Antibody Fv variants against thiamine phosphate synthase

Target, thiamine phosphate synthase from Alcaligenaceae (possibly a single domain): PAAWWREADGVHLRAADAAKLTARPELPAGALVGVSAHDNAQIIHARDLNADFAVLGPVLETPSHPGAPTLGWEGFVQGIHDAGIPVFALGGQSTQTVSQALRHGAHGIAGIRGVL

Starting Fv, heavy (HC) and light (LC) chains, each numbered sequentially: VH: DVQLQESGPSLVKPSQTLSLTCSVTGDSITSGYWSWIRKFPGNRLEYMGYVNSSGRTFYNPSLKSRISITRDTSKNQYYLDLNSVTTEDTATYYCANGFGDYWGQGTLVTVSA VL: DIVLTQSPATLSVTPGNSVSLSCRASQSISESLHWYQQKSHESPRLLIKYASTLESGIPSRFRGRGRGTRFRLSINSVETEDFGMYFCQQSLQLPYTFGGGTKLEIK

A model of the two together, with the target as the first chain:
Amino acid sequence: PAAWWREADGVHLRAADAAKLTARPELPAGALVGVSAHDNAQIIHARDLNADFAVLGPVLETPSHPGAPTLGWEGFVQGIHDAGIPVFALGGQSTQTVSQALRHGAHGIAGIRGVL
Amino acid sequence: DVQLQESGPSLVKPSQTLSLTCSVTGDSITSGYWSWIRKFPGNRLEYMGYVNSSGRTFYNPSLKSRISITRDTSKNQYYLDLNSVTTEDTATYYCANGFGDYWGQGTLVTVSA
Amino acid sequence: DIVLTQSPATLSVTPGNSVSLSCRASQSISESLHWYQQKSHESPRLLIKYASTLESGIPSRFRGRGRGTRFRLSINSVETEDFGMYFCQQSLQLPYTFGGGTKLEIK
């Protein structure tokens, strides 16, 4: 894949947990902050927390949530408007979707437990 | 507690620039993003734009580049300038935190000759 | 821009009865829909974030639900303090947009 995301020292905040914060959490030097997001407002909030990256989804349908609403690639493009930080595409992603993700402005793709 | 207060003129003549100030207390404007929203007669709300924690802005394309949002972090204030106003810009103008978490009182601005 | 259509425009109710307000989006917005109350001479107050999450300090008689394009705000046993305007807003994409509002008034 064009973007490797293997493992990082730091914290990954769910959207609801990030919403409770007004500033980047205090962490040891070098630690990363990732934020899960589902819409543009949450992406903008992640930027304002000075997160190192965000994960935006679900972009495509997944077997674990059949029939759930998804952003689609057009929704992903709209959701990363003015993001200002790297955003990974989440939901239905695989090595087959990486090129599509990159064309739509993603920094890479992610799975539930990290970048694929 | 975050508090937002709008200030500025209540009457502006057509073709002039509408300029408003939002004074923020209880939080720093370098934390989060800070918005202008207006409500027209007839209860139609319009999201105008924001300035974020790093000073970057978004402007609603409907305002056709007439809008400018700036800030002064030393005063903990941010500002709205709307150029070339017409009577259709008559509205109550609100400053707000985020997409609408907290709102100021609002200030009615009438555009009239 | 995503259009939000609220119905009805006006809803008349006797205190003690329950009501339900509708907001429909022109395209799927997943759960990125928020509800505001605005009483006469006051600023909008955020009631519900992300379709169903009640904001701190908001009475439990308010309840939101919905996903995709169809959303509802329910008020169980309306109280006199609940009369006013109600707006929905989407945050899926910029510019964020609002519905045209529903006026809740005493019957």

Nothing was measured in the lab: all structures were predicted, and each effect was judged by the model's interface score.

1. HC F58R + LC S91N ranked far worse than the starting design, the first parent. HC F58 had rested against target H81, while LC S91 had hydrogen-bonded to target D39 and the A41 backbone. The variant could not be placed reliably, so the loss could not be traced to either site.

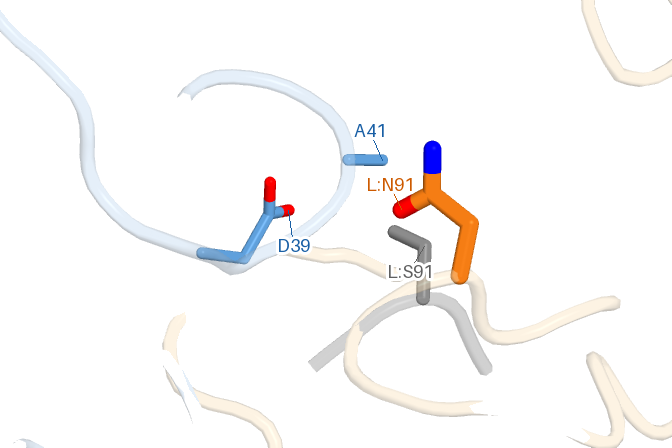
LC S91N near target D39 and A41, with the old side chain gray, the new one orange and target residues blue. Each close-up shows one of several predicted models, with close polar atoms joined by dashes; only those that persist from model to model count as bonds in the text.

2. HC Y33F+R56K+T57I was strongly disfavored by the calculation. HC Y33 had contacted target I44 and D48, and HC R56 had formed a salt bridge with target D82, which HC T57 only grazed. Although the aromatic ring and positive charge were retained, no dependable pose emerged to explain the result.

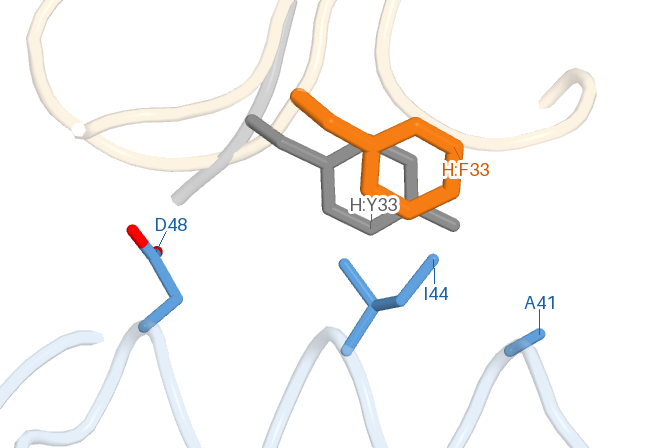
HC Y33F with target A41, I44 and D48.

3. LC I29V+Q93I was inferior by the score. LC Q93 had lain against target Q78, whereas LC I29 had no consistent contact. A branched, nonpolar side chain may suit the glutamine neighbor poorly, but the variant's placement was uncertain.

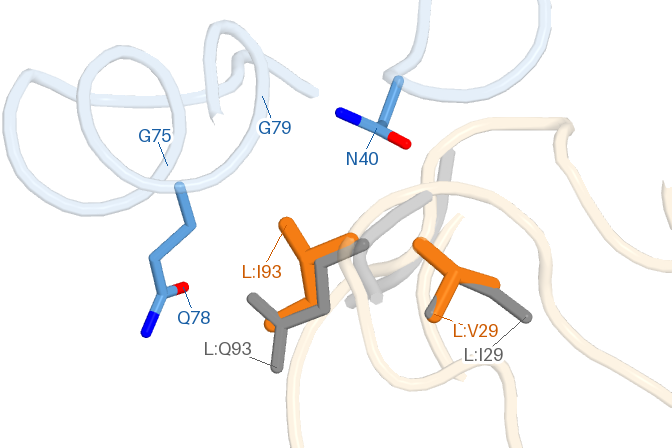
LC I29V+Q93I with target N40, G75, Q78 and G79.

4. LC S30N+L94R ranked better and became the parent. LC N30 settled against target P69, which serine had hardly reached. LC R94 kept leucine's contacts with target N40 and H81 and added a hydrogen bond to H81. Elsewhere, HC N52 gained a bond to target D82, and HC F58 left target H81. Either of the longer polar side chains could have helped.

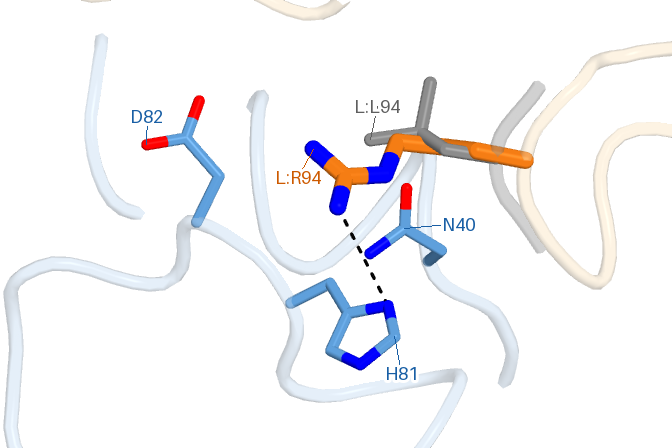
LC L94R with target N40, H81 and D82.

5. HC R56H + LC Q93S+R94L ranked about level with the parent and was not kept. At target D82, HC H56 replaced the salt bridge with a hydrogen bond, and it also touched target R47. LC S93 still met target Q78, but LC L94 lost target H81. New LC bonds to target Q78 and the T70 backbone may have offset the losses.

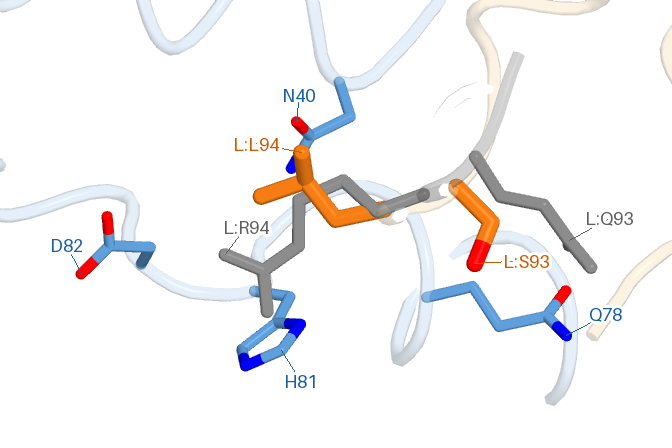
LC Q93S+R94L with target N40, Q78, H81 and D82.

6. LC L92F+Q93S+Y96F gave a predicted gain and was carried forward. LC F92 preserved the backbone bond to target N40 and extended beyond D39 to target H38, L71, G75 and G79. LC S93 made only glancing contact, and LC F96 stayed against target A41 while giving up tyrosine's bond to target N40. The broader reach of LC F92 over a partly nonpolar patch was a plausible cause, though it was not isolated.

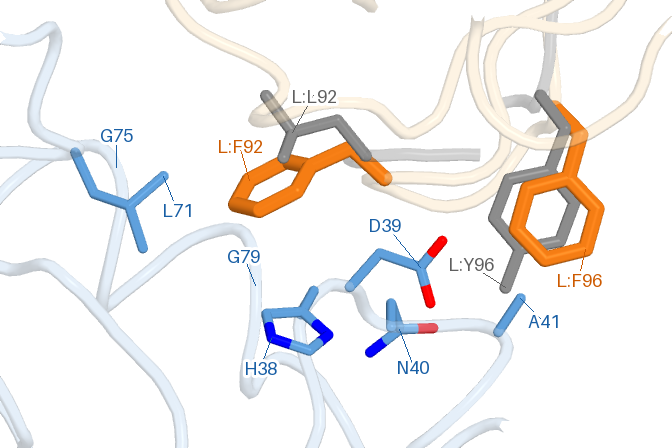
LC L92F+Y96F with target H38, D39, N40, A41, L71, G75 and G79.

7. HC G98P + LC R94L was superior by the score and became the parent. LC R94 had by now formed a salt bridge with target D82. Leucine gave that up but fitted against target N40, I44 and H81, while HC Y50 gained hydrogen bonds to target R47 and D82. HC position 98 had no steady target contact before or after, so any benefit from proline was presumably indirect, perhaps through a stiffer loop.

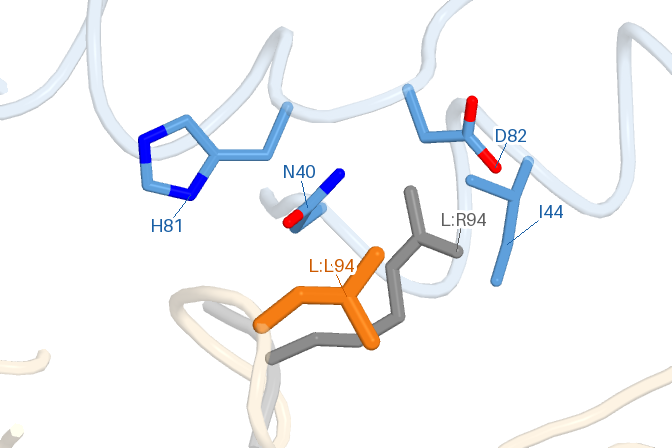
LC R94L with target N40, I44, H81 and D82.

8. HC Y50A + LC N30D+S91K produced a large predicted loss. Alanine removed the HC side chain that had engaged target I44, R47 and D82. The LC mutations put charges where neutral residues had bonded to target D39 and the T70 backbone. Lysine might have paired with D39 but may have been too long for the site; without a trustworthy pose, this remained a guess.

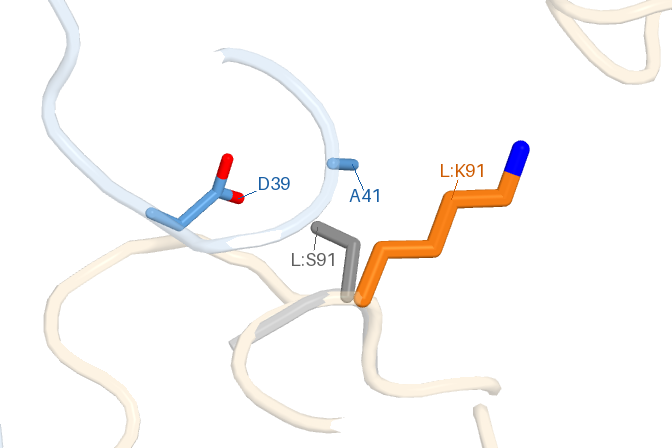
LC S91K overlaid on the parent's pose, with target D39 and A41.

9. HC N52R + LC Y50L+F92L ranked far worse. In the parent, HC N52 had hydrogen-bonded to target D48 and LC Y50 to target D39 and Q42, while LC F92 had covered target L71, G75 and Q78. Leucine offers neither a hydroxyl nor a broad ring, which may have mattered, but the model found no convincing arrangement for this variant.

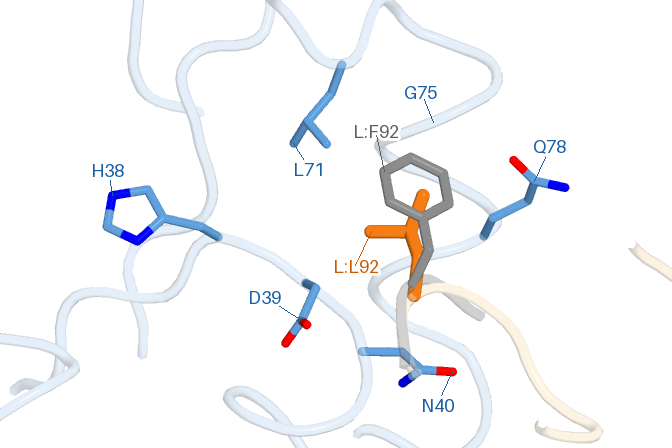
LC F92L overlaid on the parent's pose, with target H38, D39, N40, L71, G75 and Q78.

10. HC Y50F + LC F92Y was far inferior by the score. Without its hydroxyl, HC position 50 kept target I44 but lost its hydrogen bonds to target R47 and D82. With an added hydroxyl, LC position 92 lost target Q78, and the neighboring LC S93 and L94 lost bonds to target Q78 and H81, respectively. Removing a useful polar group, adding an awkward one, or both could have explained the drop.

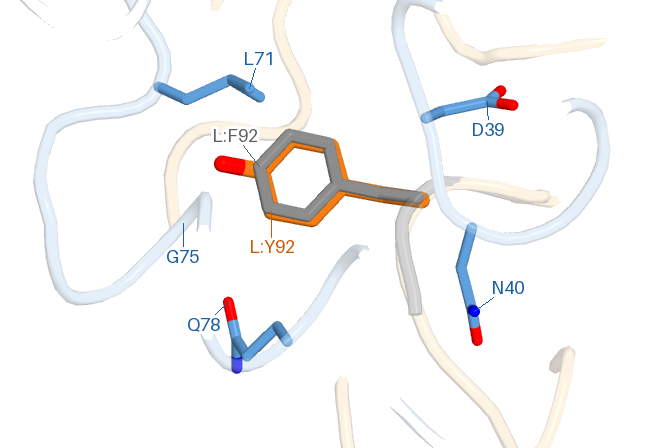
LC F92Y with target D39, N40, L71, G75 and Q78.

11. LC N30G+S93I was heavily disfavored by the calculation. LC N30 had touched target P69 and bonded to the T70 backbone, and LC S93 had bonded to target H81 and the Q78 backbone. Neither glycine nor isoleucine can make side-chain hydrogen bonds, a possible reason that the variant had no well-defined pose.

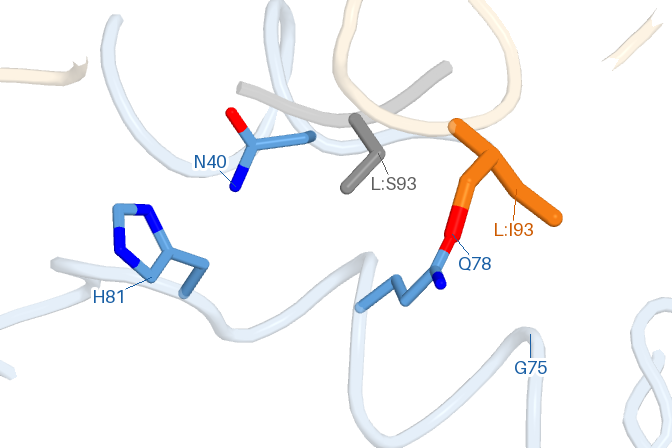
LC S93I with target N40, G75, Q78 and H81.

12. HC S31R + LC N30S brought a large predicted loss. HC R31 leaned on target T22 without serine's hydrogen bond to its backbone. The shorter LC S30 lost hold of target P69 and T70, and HC Y50 and R56 stopped packing against target R47. This fitted a need for asparagine's reach at LC position 30, although the HC mutation could also have been responsible.

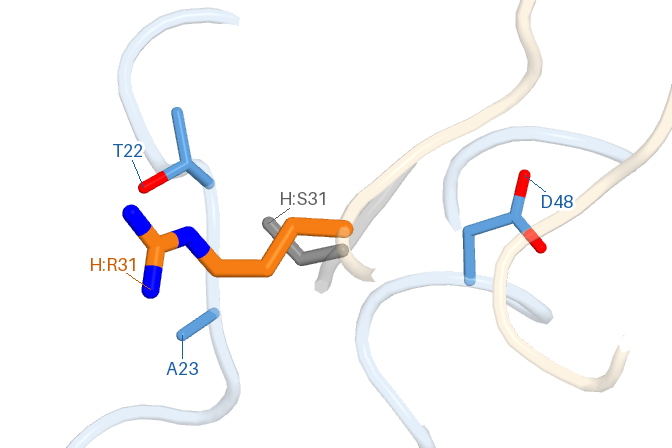
HC S31R with target T22, A23 and D48.

13. LC F92L+F96Y, which restored two starting residues, ranked far worse. LC L92 touched target D39 and L71 but not G75 or Q78. LC Y96 regained its hydrogen bond to target N40 and lost target I44, while HC Y50 lost target R47. The two phenylalanines together thus seemed to contribute more through packing than the recovered bond could supply.

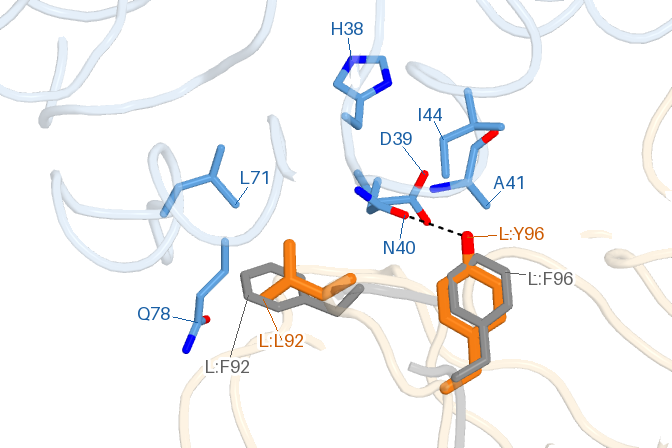
LC F92L+F96Y with target H38, D39, N40, A41, I44, L71 and Q78.

14. HC G32L+R56H+F58W was favored by the calculation and became the parent. HC L32 reached target T22, and the larger HC W58 lay against target D82. HC R56 had paired with D82 while holding its positive charge near target R47; histidine hydrogen-bonded to both. At target D48, bonds from HC Y33 and S53 replaced that from HC N52. Reduced repulsion and added packing may both have contributed.

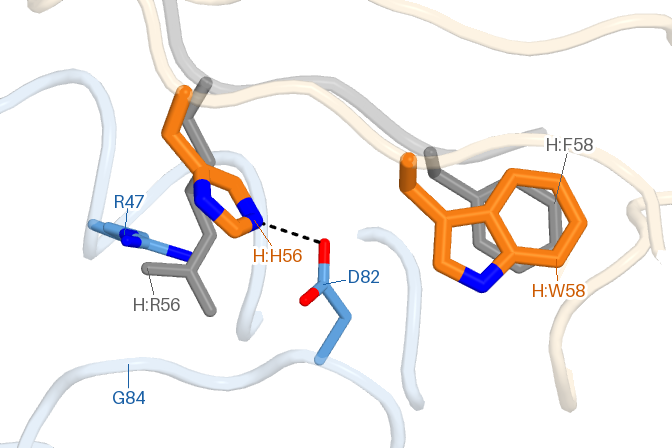
HC R56H+F58W with target R47, D82 and G84.

15. HC L32N+H56R ranked worse. HC N32 lost target T22 and only brushed target D48. HC R56 recovered the salt bridge to target D82 but lacked histidine's contacts with target R47. Since HC W58 remained, the result suggested that the leucine, the histidine or both had value of their own.

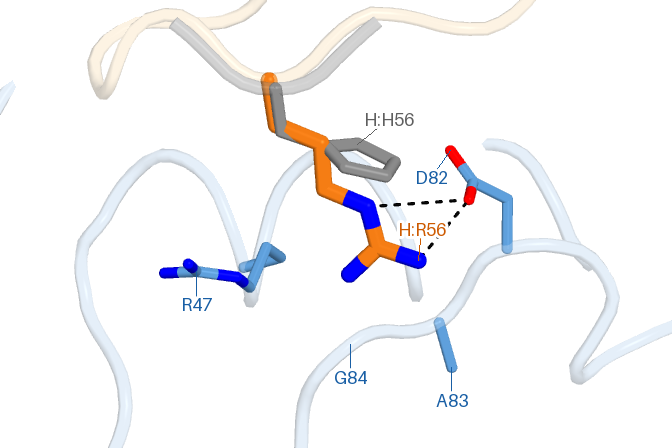
HC H56R with target R47, D82, A83 and G84.

16. With HC H56R+P98G + LC F92G, the predicted loss was large. HC R56 sat near the like charge of target R47, this time without a salt bridge, and HC position 98 still made no regular contact. LC G92 kept the backbone bond to target N40 but left target L71, G75 and Q78 uncovered. The missing ring was a likely contributor, though the HC mutations could have shared the cost.

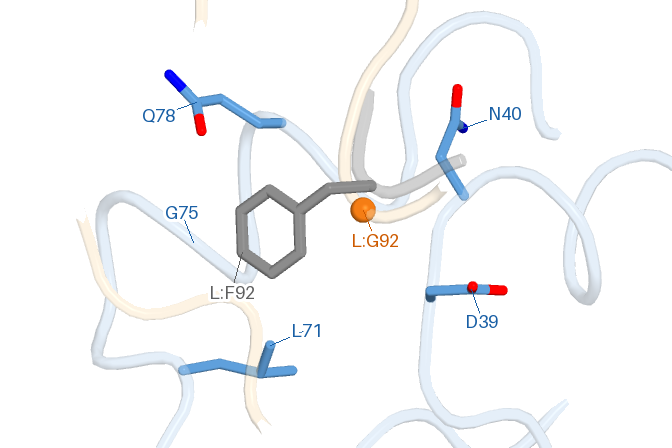
LC F92G with target D39, N40, L71, G75 and Q78.

17. HC L32G + LC S93I was far inferior by the score. HC G32 exchanged side-chain packing for backbone hydrogen bonds to target T22 and D48. LC I93 still touched target Q78 but lost serine's bonds to it and to target H81, and LC F92 slipped off target G75. Every variant with isoleucine here had lost ground, suggesting a poor fit, although it was never tried alone.

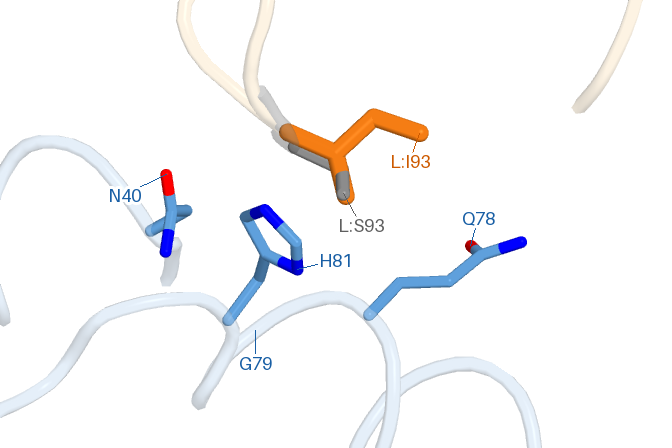
LC S93I with target N40, Q78, G79 and H81.

18. HC S31L + LC S91T+F96N was strongly disfavored by the calculation. LC T91 retained serine's bonds and added contacts, whereas HC L31 made no lasting contact and LC N96 lost the ring's packing against target N40, A41 and I44. The pose shifted, and HC Y33 and S53 lost their bonds to target D48. Removing the ring may have unseated the interface.

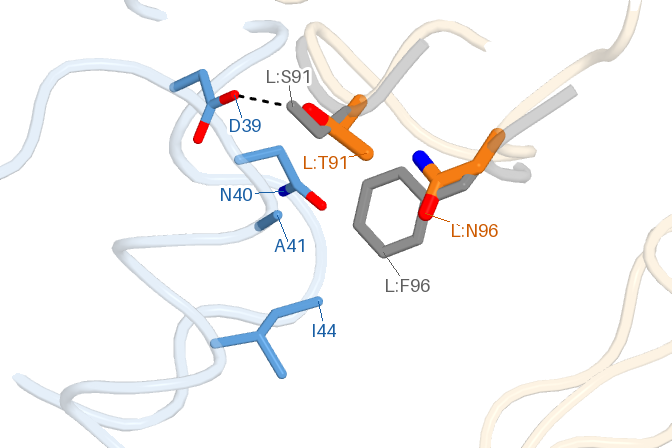
LC S91T+F96N with target D39, N40, A41 and I44.

Variant 14 was the best overall and ranked far better than the start, with a confidently predicted interface. It carried HC G32L+R56H+F58W+G98P and LC S30N+L92F+Q93S+Y96F.

Final Fv: VH: DVQLQESGPSLVKPSQTLSLTCSVTGDSITSLYWSWIRKFPGNRLEYMGYVNSSGHTWYNPSLKSRISITRDTSKNQYYLDLNSVTTEDTATYYCANPFGDYWGQGTLVTVSA VL: DIVLTQSPATLSVTPGNSVSLSCRASQSINESLHWYQQKSHESPRLLIKYASTLESGIPSRFRGRGRGTRFRLSINSVETEDFGMYFCQQSFSLPFTFGGGTKLEIK

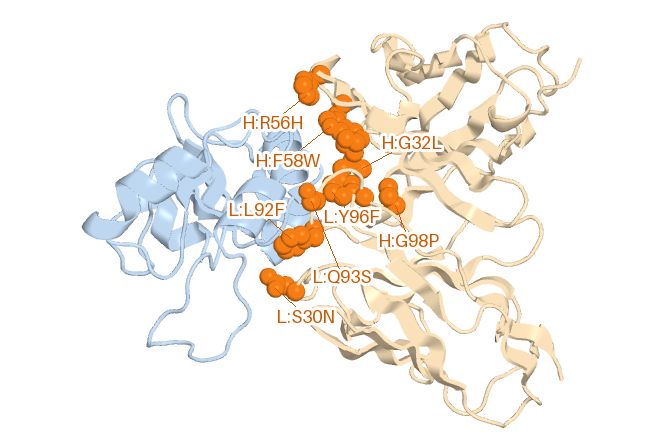
The whole final complex, with the target pale blue, the binder pale orange and side chains that differ from the start as orange spheres.

On the LC, the predictions favored phenylalanine at 92, over target L71, G75 and Q78, and at 96, against target N40, A41 and I44, with leucine at 94 alongside. They also favored neutral hydrogen-bonding residues: LC S91 and Y50 at target D39, LC S93 at target Q78 and H81, and LC N30 at the target T70 backbone.

On the HC, they favored tyrosine at 50 for target I44 and D82, histidine at 56 to engage the oppositely charged target R47 and D82, and Y33 and S53 at target D48. Leucine at HC 32 and tryptophan at HC 58 added packing, while proline at HC 98 may have supported its loop.

Because mutations always came in groups, the warnings for single positions remained inferences. The predictions argued against losing either LC phenylalanine or adding a hydroxyl to it, putting isoleucine at LC 93, enlarging LC 91, shortening LC 30, removing the HC Y50 hydroxyl, and returning arginine to HC 56 beside target R47.